# Designing a minibinder for an ArsR family regulator

The target is a DNA-binding transcriptional regulator of the ArsR family, from Micrococcales.

Target sequence: MIWSQSGKTREIDLQVRTLAHPGRSELRLDAVLSALSDPVRRQIVSQLADVPGEQACSAFQLPVSKSTSTHHFRVLREAGVIEQHYRGTAILNSLRAADLEAQFPGLLRAVLQAAIKEASATATAARPQAGQLNAEV

Starting minibinder: QKKRLSKKEAEKFLRKMRKQMKEAFKRYKKNKAKGDKDAAEISYYNKLYLYYSYRYYYRAYKQ

Folding the sequences together gives this model.
């Protein structure tokens, strides 16, 4: 028998699913910076930073498909930028702000401030073509 | 390859984004009134981020 799952499904009261997260001391600068290098992921982080507590994935209006947004949340979780857990059928998200500040003081604020400056410049300089609001696959 | 949103999908997206802008501004005002300057600053950043994104997509769609 190549596979065994007996320990994973043994007790009904353990039906609360968990998702893997790096510990605070396991946060890596390159992983965090890579996770924050995408404008959709910065939008997610900005909203999580704004609202204390947890938010379901449905609380976000992102310019991408649902499958693409699920990927973005996973990237943020695996880098340790956000925490995810199941509550019933929903996945709730929260920012790991204390962990990020402990390991990388000032980093998140600097990234968010830079993202605002960039978005402002794009909004005032660009003349986008009509109908270019796209879903990413 | 990116897929273009339909007109109806784009308008729904823009309406929901505007609603989130409005909620972020309400949080800013609430946090400022409480004297929580750090929370108020973050709420204002989120409102600005949504505002610039909305303006960009609105012009791209409505032109």
């Amino acid at each position: 028998m190549i596979w065994s799952q007996s320990g994973k499904t043994r007790e009904i009261d353990l039906q609360v699913r968990t998702l893997a997260h790096p510990g605070r001391s396991e946060l890596r600068l390159d992983a965090v910076l890579s996770a924050l290098s995408d404008p959709v992921r910065r939008q997610i982080v900005s909203q999580l930073a704004d609202v204390p507590g947890e938010q379901a994935c449905s609380a976000f209006q992102l310019p991408v498909s649902k499958s693409t947004s699920t990927h973005h949340f996973r990237v943020l979780r695996e880098a340790g930028v956000i925490e995810q857990h199941y509550r019933g059928t929903a996945i709730l998200n929260s920012l790991r702000a204390a962990d990020l500040e402990a390991q990388f003081p000032g980093l998140l604020r600097a990234v968010l401030q830079a993202a605002i400056k960039e978005a402002s410049a794009t909004a005032t300089a660009a003349r986008p073509q009509a109908g270019q609001l796209n879903a990413e696959v | 390859q990116k897929k273009r949103l339909s007109k109806k999908e784009a308008e729904k997206f823009l309406r929901k984004m505007r609603k989130q802008m409005k909620e972020a501004f309400k949080r800013y005002k609430k946090n400022k009134a409480k004297g929580d300057k750090d929370a108020a600053e973050i709420s204002y950043y989120n409102k600005l981020y949504l505002y610039y994104s909305y303006r960009y997509y609105y012009r791209a769609y409505k032109q």

Every structure and binding effect described here is inferred by computation, not observed in an experiment.

## The polar patch around target D50

The first mutant carries N46S, in the binder's second helix, where the asparagine lies against target S46 and D50 and hydrogen bonds to both. Predicted binding is unchanged. The shorter serine gives up target S46 but keeps a hydrogen bond to D50, which suggests that a small polar group serving the aspartate is enough here. The starting design remains the incumbent, the best design so far.

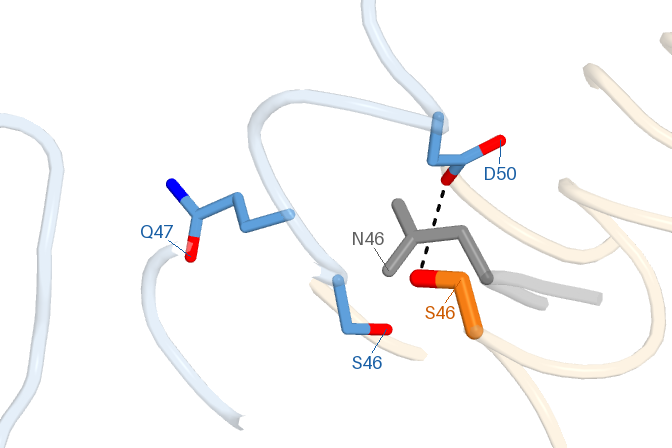
Binder substitution N46S beside target S46, Q47 and D50, with the old side chain in gray, the new one in orange and target residues in blue. In every panel, a dashed line is a polar contact in that particular model; the discussion ignores those that don't recur across predictions.

## The binder's ends and first helix

A10F places a large aromatic ring in the first helix, at an alanine with no consistent target contact. The mutant ranks about level with the incumbent. The phenylalanine does reach target L133, but binder L5, F13 and Y57 already touch that leucine, so further cover may add little. The substitution is not kept.

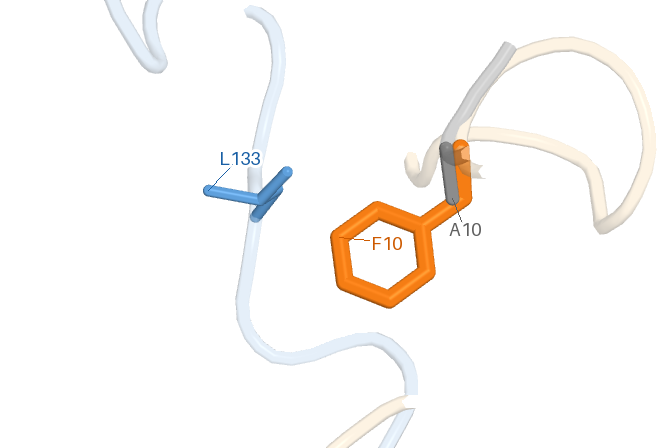
Binder substitution A10F next to target L133.

R4K and Y61E come together, at opposite ends of the binder. R4, in the N-terminal strand, only grazes target A130 and N134, while Y61, late in the second helix, has no lasting partner. Expected affinity stays about the same. The binder settles into a shifted position, with neither new side chain engaging the target. Even the added negative charge seems tolerated this far out, and the incumbent stands.

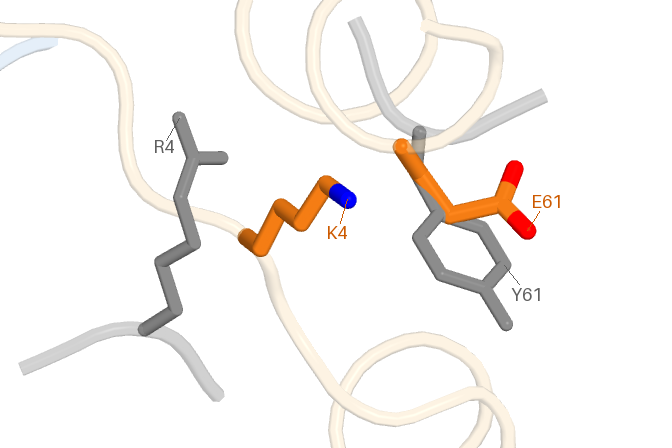
Binder substitutions R4K and Y61E, with the old binder laid onto the new pose and no target residue near enough to draw.

K16S shortens a first-helix lysine that rests against target Q61. Predicted binding holds steady. Serine hardly reaches Q61, the hydrogen bond from binder Q20 to the backbone of target A59 disappears, and binder Y52 loses touch with target A123. These contacts appear to be dispensable, but removing them offers no advantage, so K16 stays.

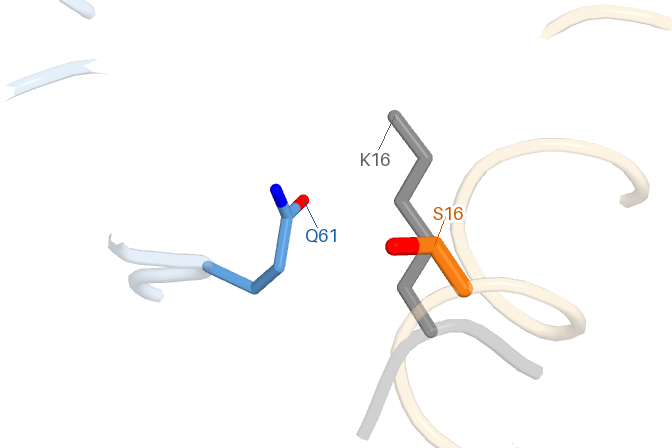
Binder substitution K16S beside target Q61.

Q63E puts a charge on the binder's C-terminal residue, which makes no regular contact with the target. This mutant ranks much like the incumbent. The glutamate finds no partner either, although the pose moves and binder R27 slips off target V51. A side chain away from the interface probably has little to contribute, and the substitution is dropped.

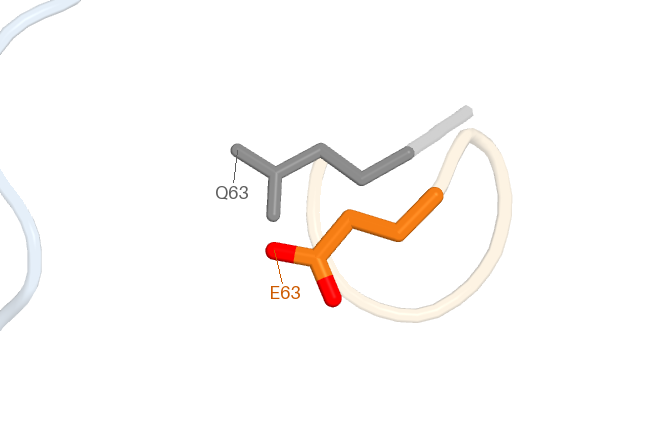
Binder substitution Q63E, with the old binder laid onto the new pose and no target residue within drawing range.

R4H revisits the strand arginine that brushes target A130 and N134. Predicted binding is unchanged. The binder shifts, and histidine makes no persistent contact. With arginine, lysine and histidine all faring alike, position 4 appears to need neither a long side chain nor a full positive charge. R4 remains.

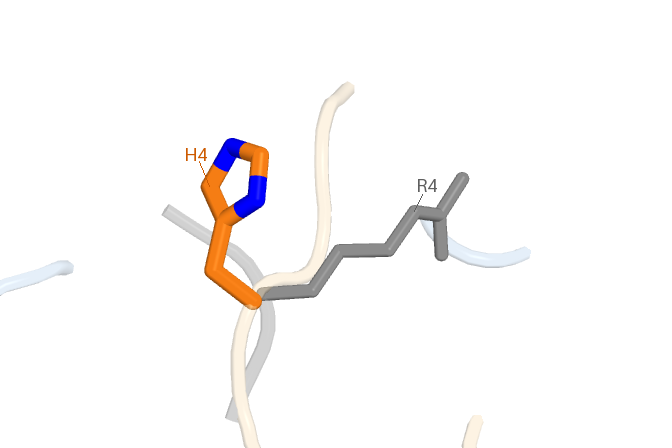
Binder substitution R4H, with the old binder laid onto the new pose and no target residue close enough to show.

In the same strand, K2N replaces a lysine that lies along target E136 and forms a salt bridge with it. No real change in affinity is expected. Asparagine loses hold of the target and the pose moves, so the salt bridge seems to be worth little. That would be typical of an exposed charge pair between chain ends, where water competes for both partners. The incumbent keeps K2.

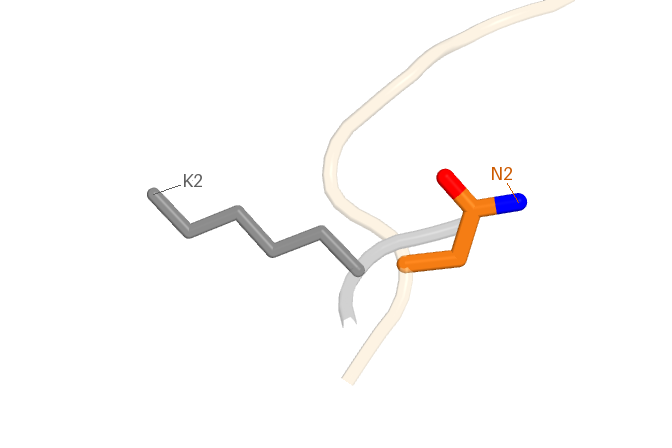
Binder substitution K2N, with the old binder laid onto the new pose and no target residue near enough to appear.

## The helices facing target Q43, S46 and D50

The next mutant combines K3A, N46P and Y61W. Binder K3 pairs its backbone with target A135, N46 hydrogen bonds to target S46 and D50, and Y61 has no steady partner. The combination is predicted to impair binding, and it is set aside.

No reliable bound arrangement emerges, so there are no new contacts to inspect. Proline is the natural suspect: it lacks the backbone NH a helix needs and, unlike the tolerated serine, cannot donate a hydrogen bond to D50. With three substitutions made at once, however, the blame remains uncertain.

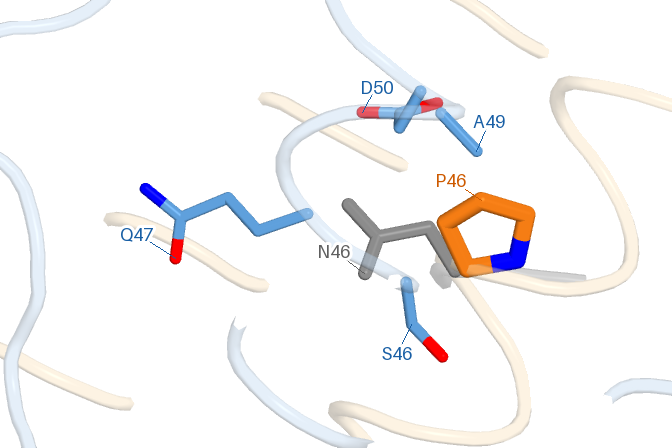
Binder substitution N46P, one part of this mutant, near target S46, Q47, A49 and D50.

M17E changes a first-helix methionine that only skims target Q43 and Q61. Predicted binding is greatly reduced, and the complex can no longer be modelled with confidence. Such faint contacts do not explain so large a loss. One possibility is that methionine fills a sheltered space between the binder's helices and the target, where a charged glutamate would be costly to bury. The incumbent is still the starting design.

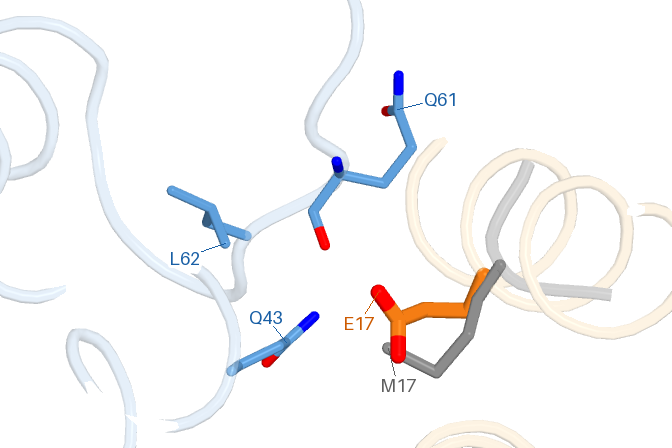
Binder substitution M17E laid onto the earlier design's pose, with target Q43, Q61 and L62.

I42Y enlarges a second-helix isoleucine that sits against target A49 and D50. This is expected to enhance affinity substantially, and the mutant becomes the incumbent.

Tyrosine keeps A49, leaves D50 and extends to target R109 and L112. Its neighbors gain too, as binder E41 now lies against R109 and binder Y45 reaches L112. The likely reason is that the longer, flatter side chain spans a gap between two target helices that isoleucine cannot cross. Leucine and the aliphatic stem of arginine both make good surfaces for an aromatic ring.

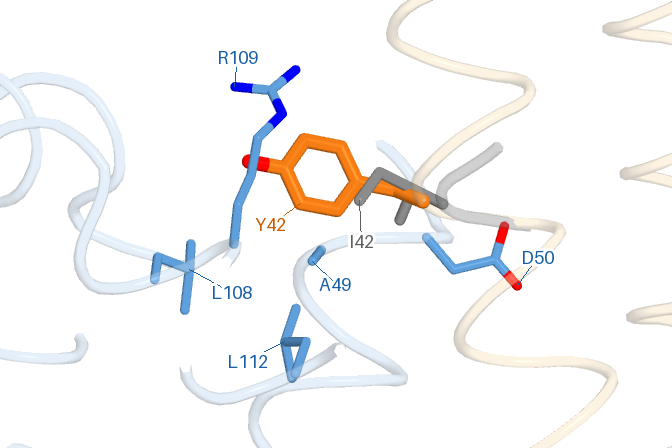
Binder substitution I42Y among target A49, D50, L108, R109 and L112.

## The loop at target P63 and the charge at target R109

On this new background, F13Y adds a hydroxyl to a first-helix ring that nestles against target Q61, L62, P63 and L133. The mutant ranks worse, so F13 stays.

Tyrosine retains only L62 and P63. Elsewhere, binder Q20 loses its bond to the backbone of target A59, binder Y42 parts from target R109, and binder Y45 from target L112. A hydroxyl needs both room and a polar partner, and this largely nonpolar site may offer neither, nudging the binder out of its best fit.

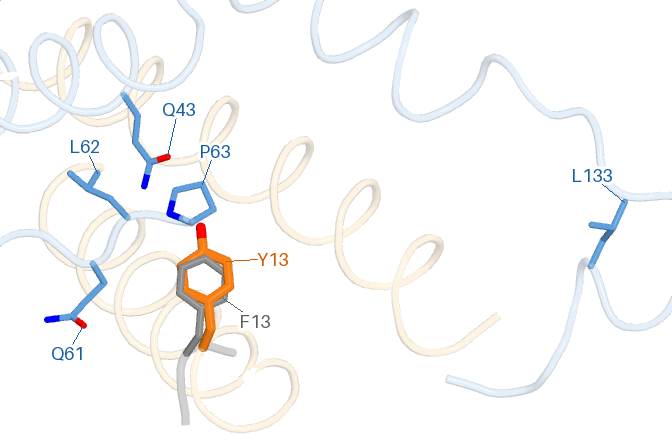
Binder substitution F13Y with target Q43, Q61, L62, P63 and L133.

E41S shortens the second-helix glutamate that lies against target R109 and forms a salt bridge with it. Predicted binding is reduced. Serine still hydrogen bonds to the arginine, but the charge pairing and close packing are gone, and binder Y49 loses target A119. Unlike the salt bridge at binder K2, this one seems to matter, perhaps because it helps hold R109 beside the Y42 ring. The incumbent keeps E41.

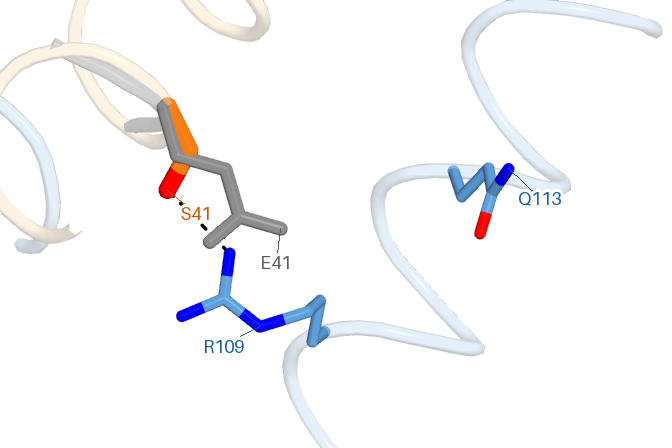
Binder substitution E41S near target R109 and Q113.

## The surface from target I116 to A126

K47Y, Y52F and R59K arrive together in the second helix. K47 has no stable target contact, Y52 covers target I116, A119, S120 and A123, and R59 hydrogen bonds to the backbone of target A123 and A126. The trio is predicted to improve binding, and all three pass into the new incumbent.

Y47 still has no partner, F52 covers the same residues as the tyrosine, and K59 keeps only the bond to A123. Binder K2 gains target N134 and binder Y49 gains target I116, while binder Y45 loses target L112. These contacts give no clear explanation. Removing a hydroxyl may suit the mostly nonpolar surface under position 52, and Y47 may affect the binder's own fold, but no substitution can be credited individually.

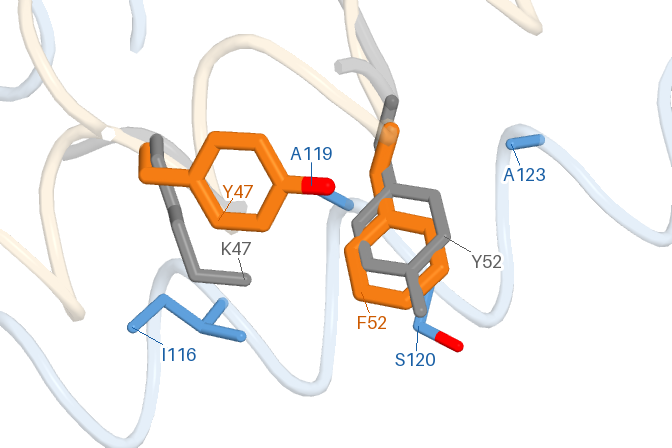
Binder substitutions Y52F and K47Y, shown with target I116, A119, S120 and A123.

## The aromatic rings at target P63 and Q113

F13Y is now made in the updated incumbent, where the phenylalanine still touches target Q61, L62, P63 and L133. It is expected to reduce affinity, and is again left behind.

As before, tyrosine holds only L62 and P63. This time the pose shifts, and binder Q20 finds a hydrogen bond to target Q47, but binder K2, L5 and E41 lose their packing against target N134, L133 and R109, respectively. The same outcome on two backgrounds strengthens the inference that this site accommodates a hydroxyl poorly.

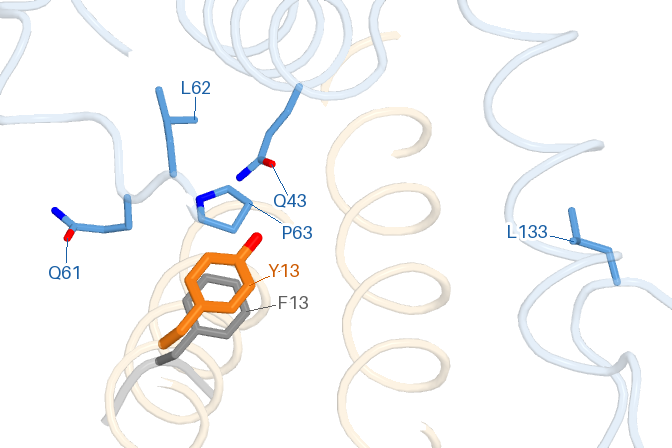
Binder substitution F13Y in the updated design, with target Q43, Q61, L62, P63 and L133.

Y45F removes the hydroxyl from a second-helix tyrosine that lies across target R109, Q113 and I116 and hydrogen bonds to Q113. Predicted binding is essentially unchanged. Phenylalanine preserves the packing without the hydrogen bond, suggesting that the ring does most of the work. The incumbent retains Y45.

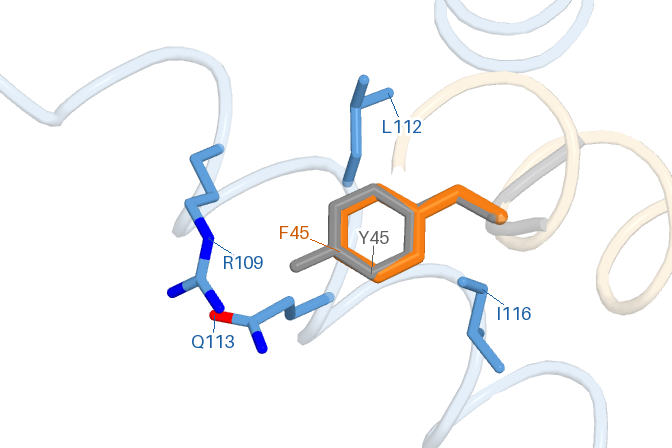
Binder substitution Y45F alongside target R109, L112, Q113 and I116.

## Target L133 and D50

L5M and A24S alter separate regions. Binder L5, in the loop after the strand, touches target L133, while A24, in the first helix, only just reaches target D50. The mutant ranks better and takes over as the incumbent.

M5 keeps the contact with L133 and adds a backbone hydrogen bond to it, plausibly extending the strand pairing. S24 hydrogen bonds to D50, a natural role for a small hydroxyl beside a carboxylate. Binder Y45 regains target L112, although binder F13 loses target L133 and binder Y49 loses target I116. Either new hydrogen bond could help, but their effects cannot be separated.

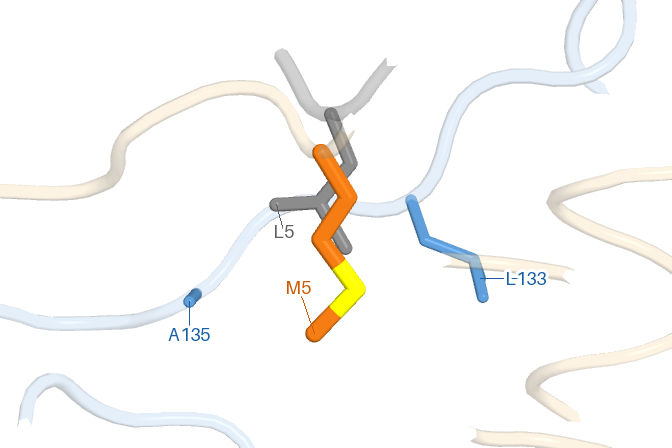
Binder substitution L5M, one part of this mutant, beside target L133 and A135.

## What this target wants from a binder

The best design carries L5M, A24S, I42Y, K47Y, Y52F and R59K. It ranks far better than the start, and its interface is predicted with confidence.

Final minibinder: QKKRMSKKEAEKFLRKMRKQMKESFKRYKKNKAKGDKDAAEYSYYNYLYLYFSYRYYYKAYKQ

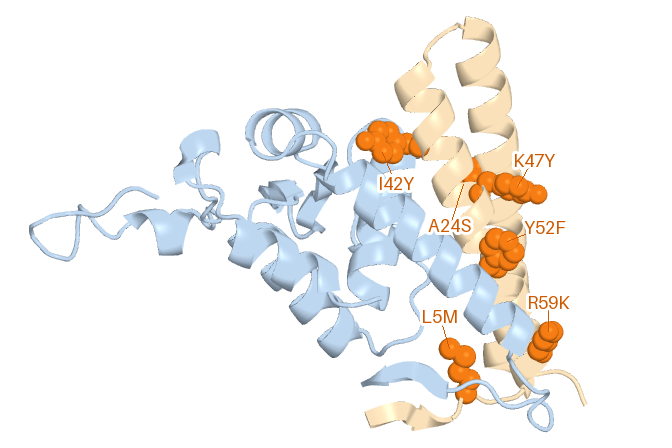
The final complex, with the target in pale blue, the binder in pale orange and side chains that differ from the start as orange spheres.

The predictions favor an aromatic face on the binder's second helix. Y42 is the clearest single gain, linking target A49 with L108, R109 and L112. Rings at binder positions 45, 49, 52 and 56 continue along the target through I116, A119 and A123, and either tyrosine or phenylalanine serves at 45. On the first helix, phenylalanine is preferred at 13, against target Q61, L62 and P63.

Around these rings, the models favor glutamate at binder position 41, opposite target R109. In the best design, binder S24, R27, S43 and N46 supply polar partners for target D50, with serine also tolerated at 46. The binder's N-terminal segment pairs with target L133, A135 and V137 through its backbone, while the side chains tried at binder positions 2, 4 and 63 make little difference.

The predictions argue against tyrosine at binder position 13, glutamate in place of M17, and trading E41 for serine. Proline at 46 is also best avoided, though the evidence comes only from a combined mutant.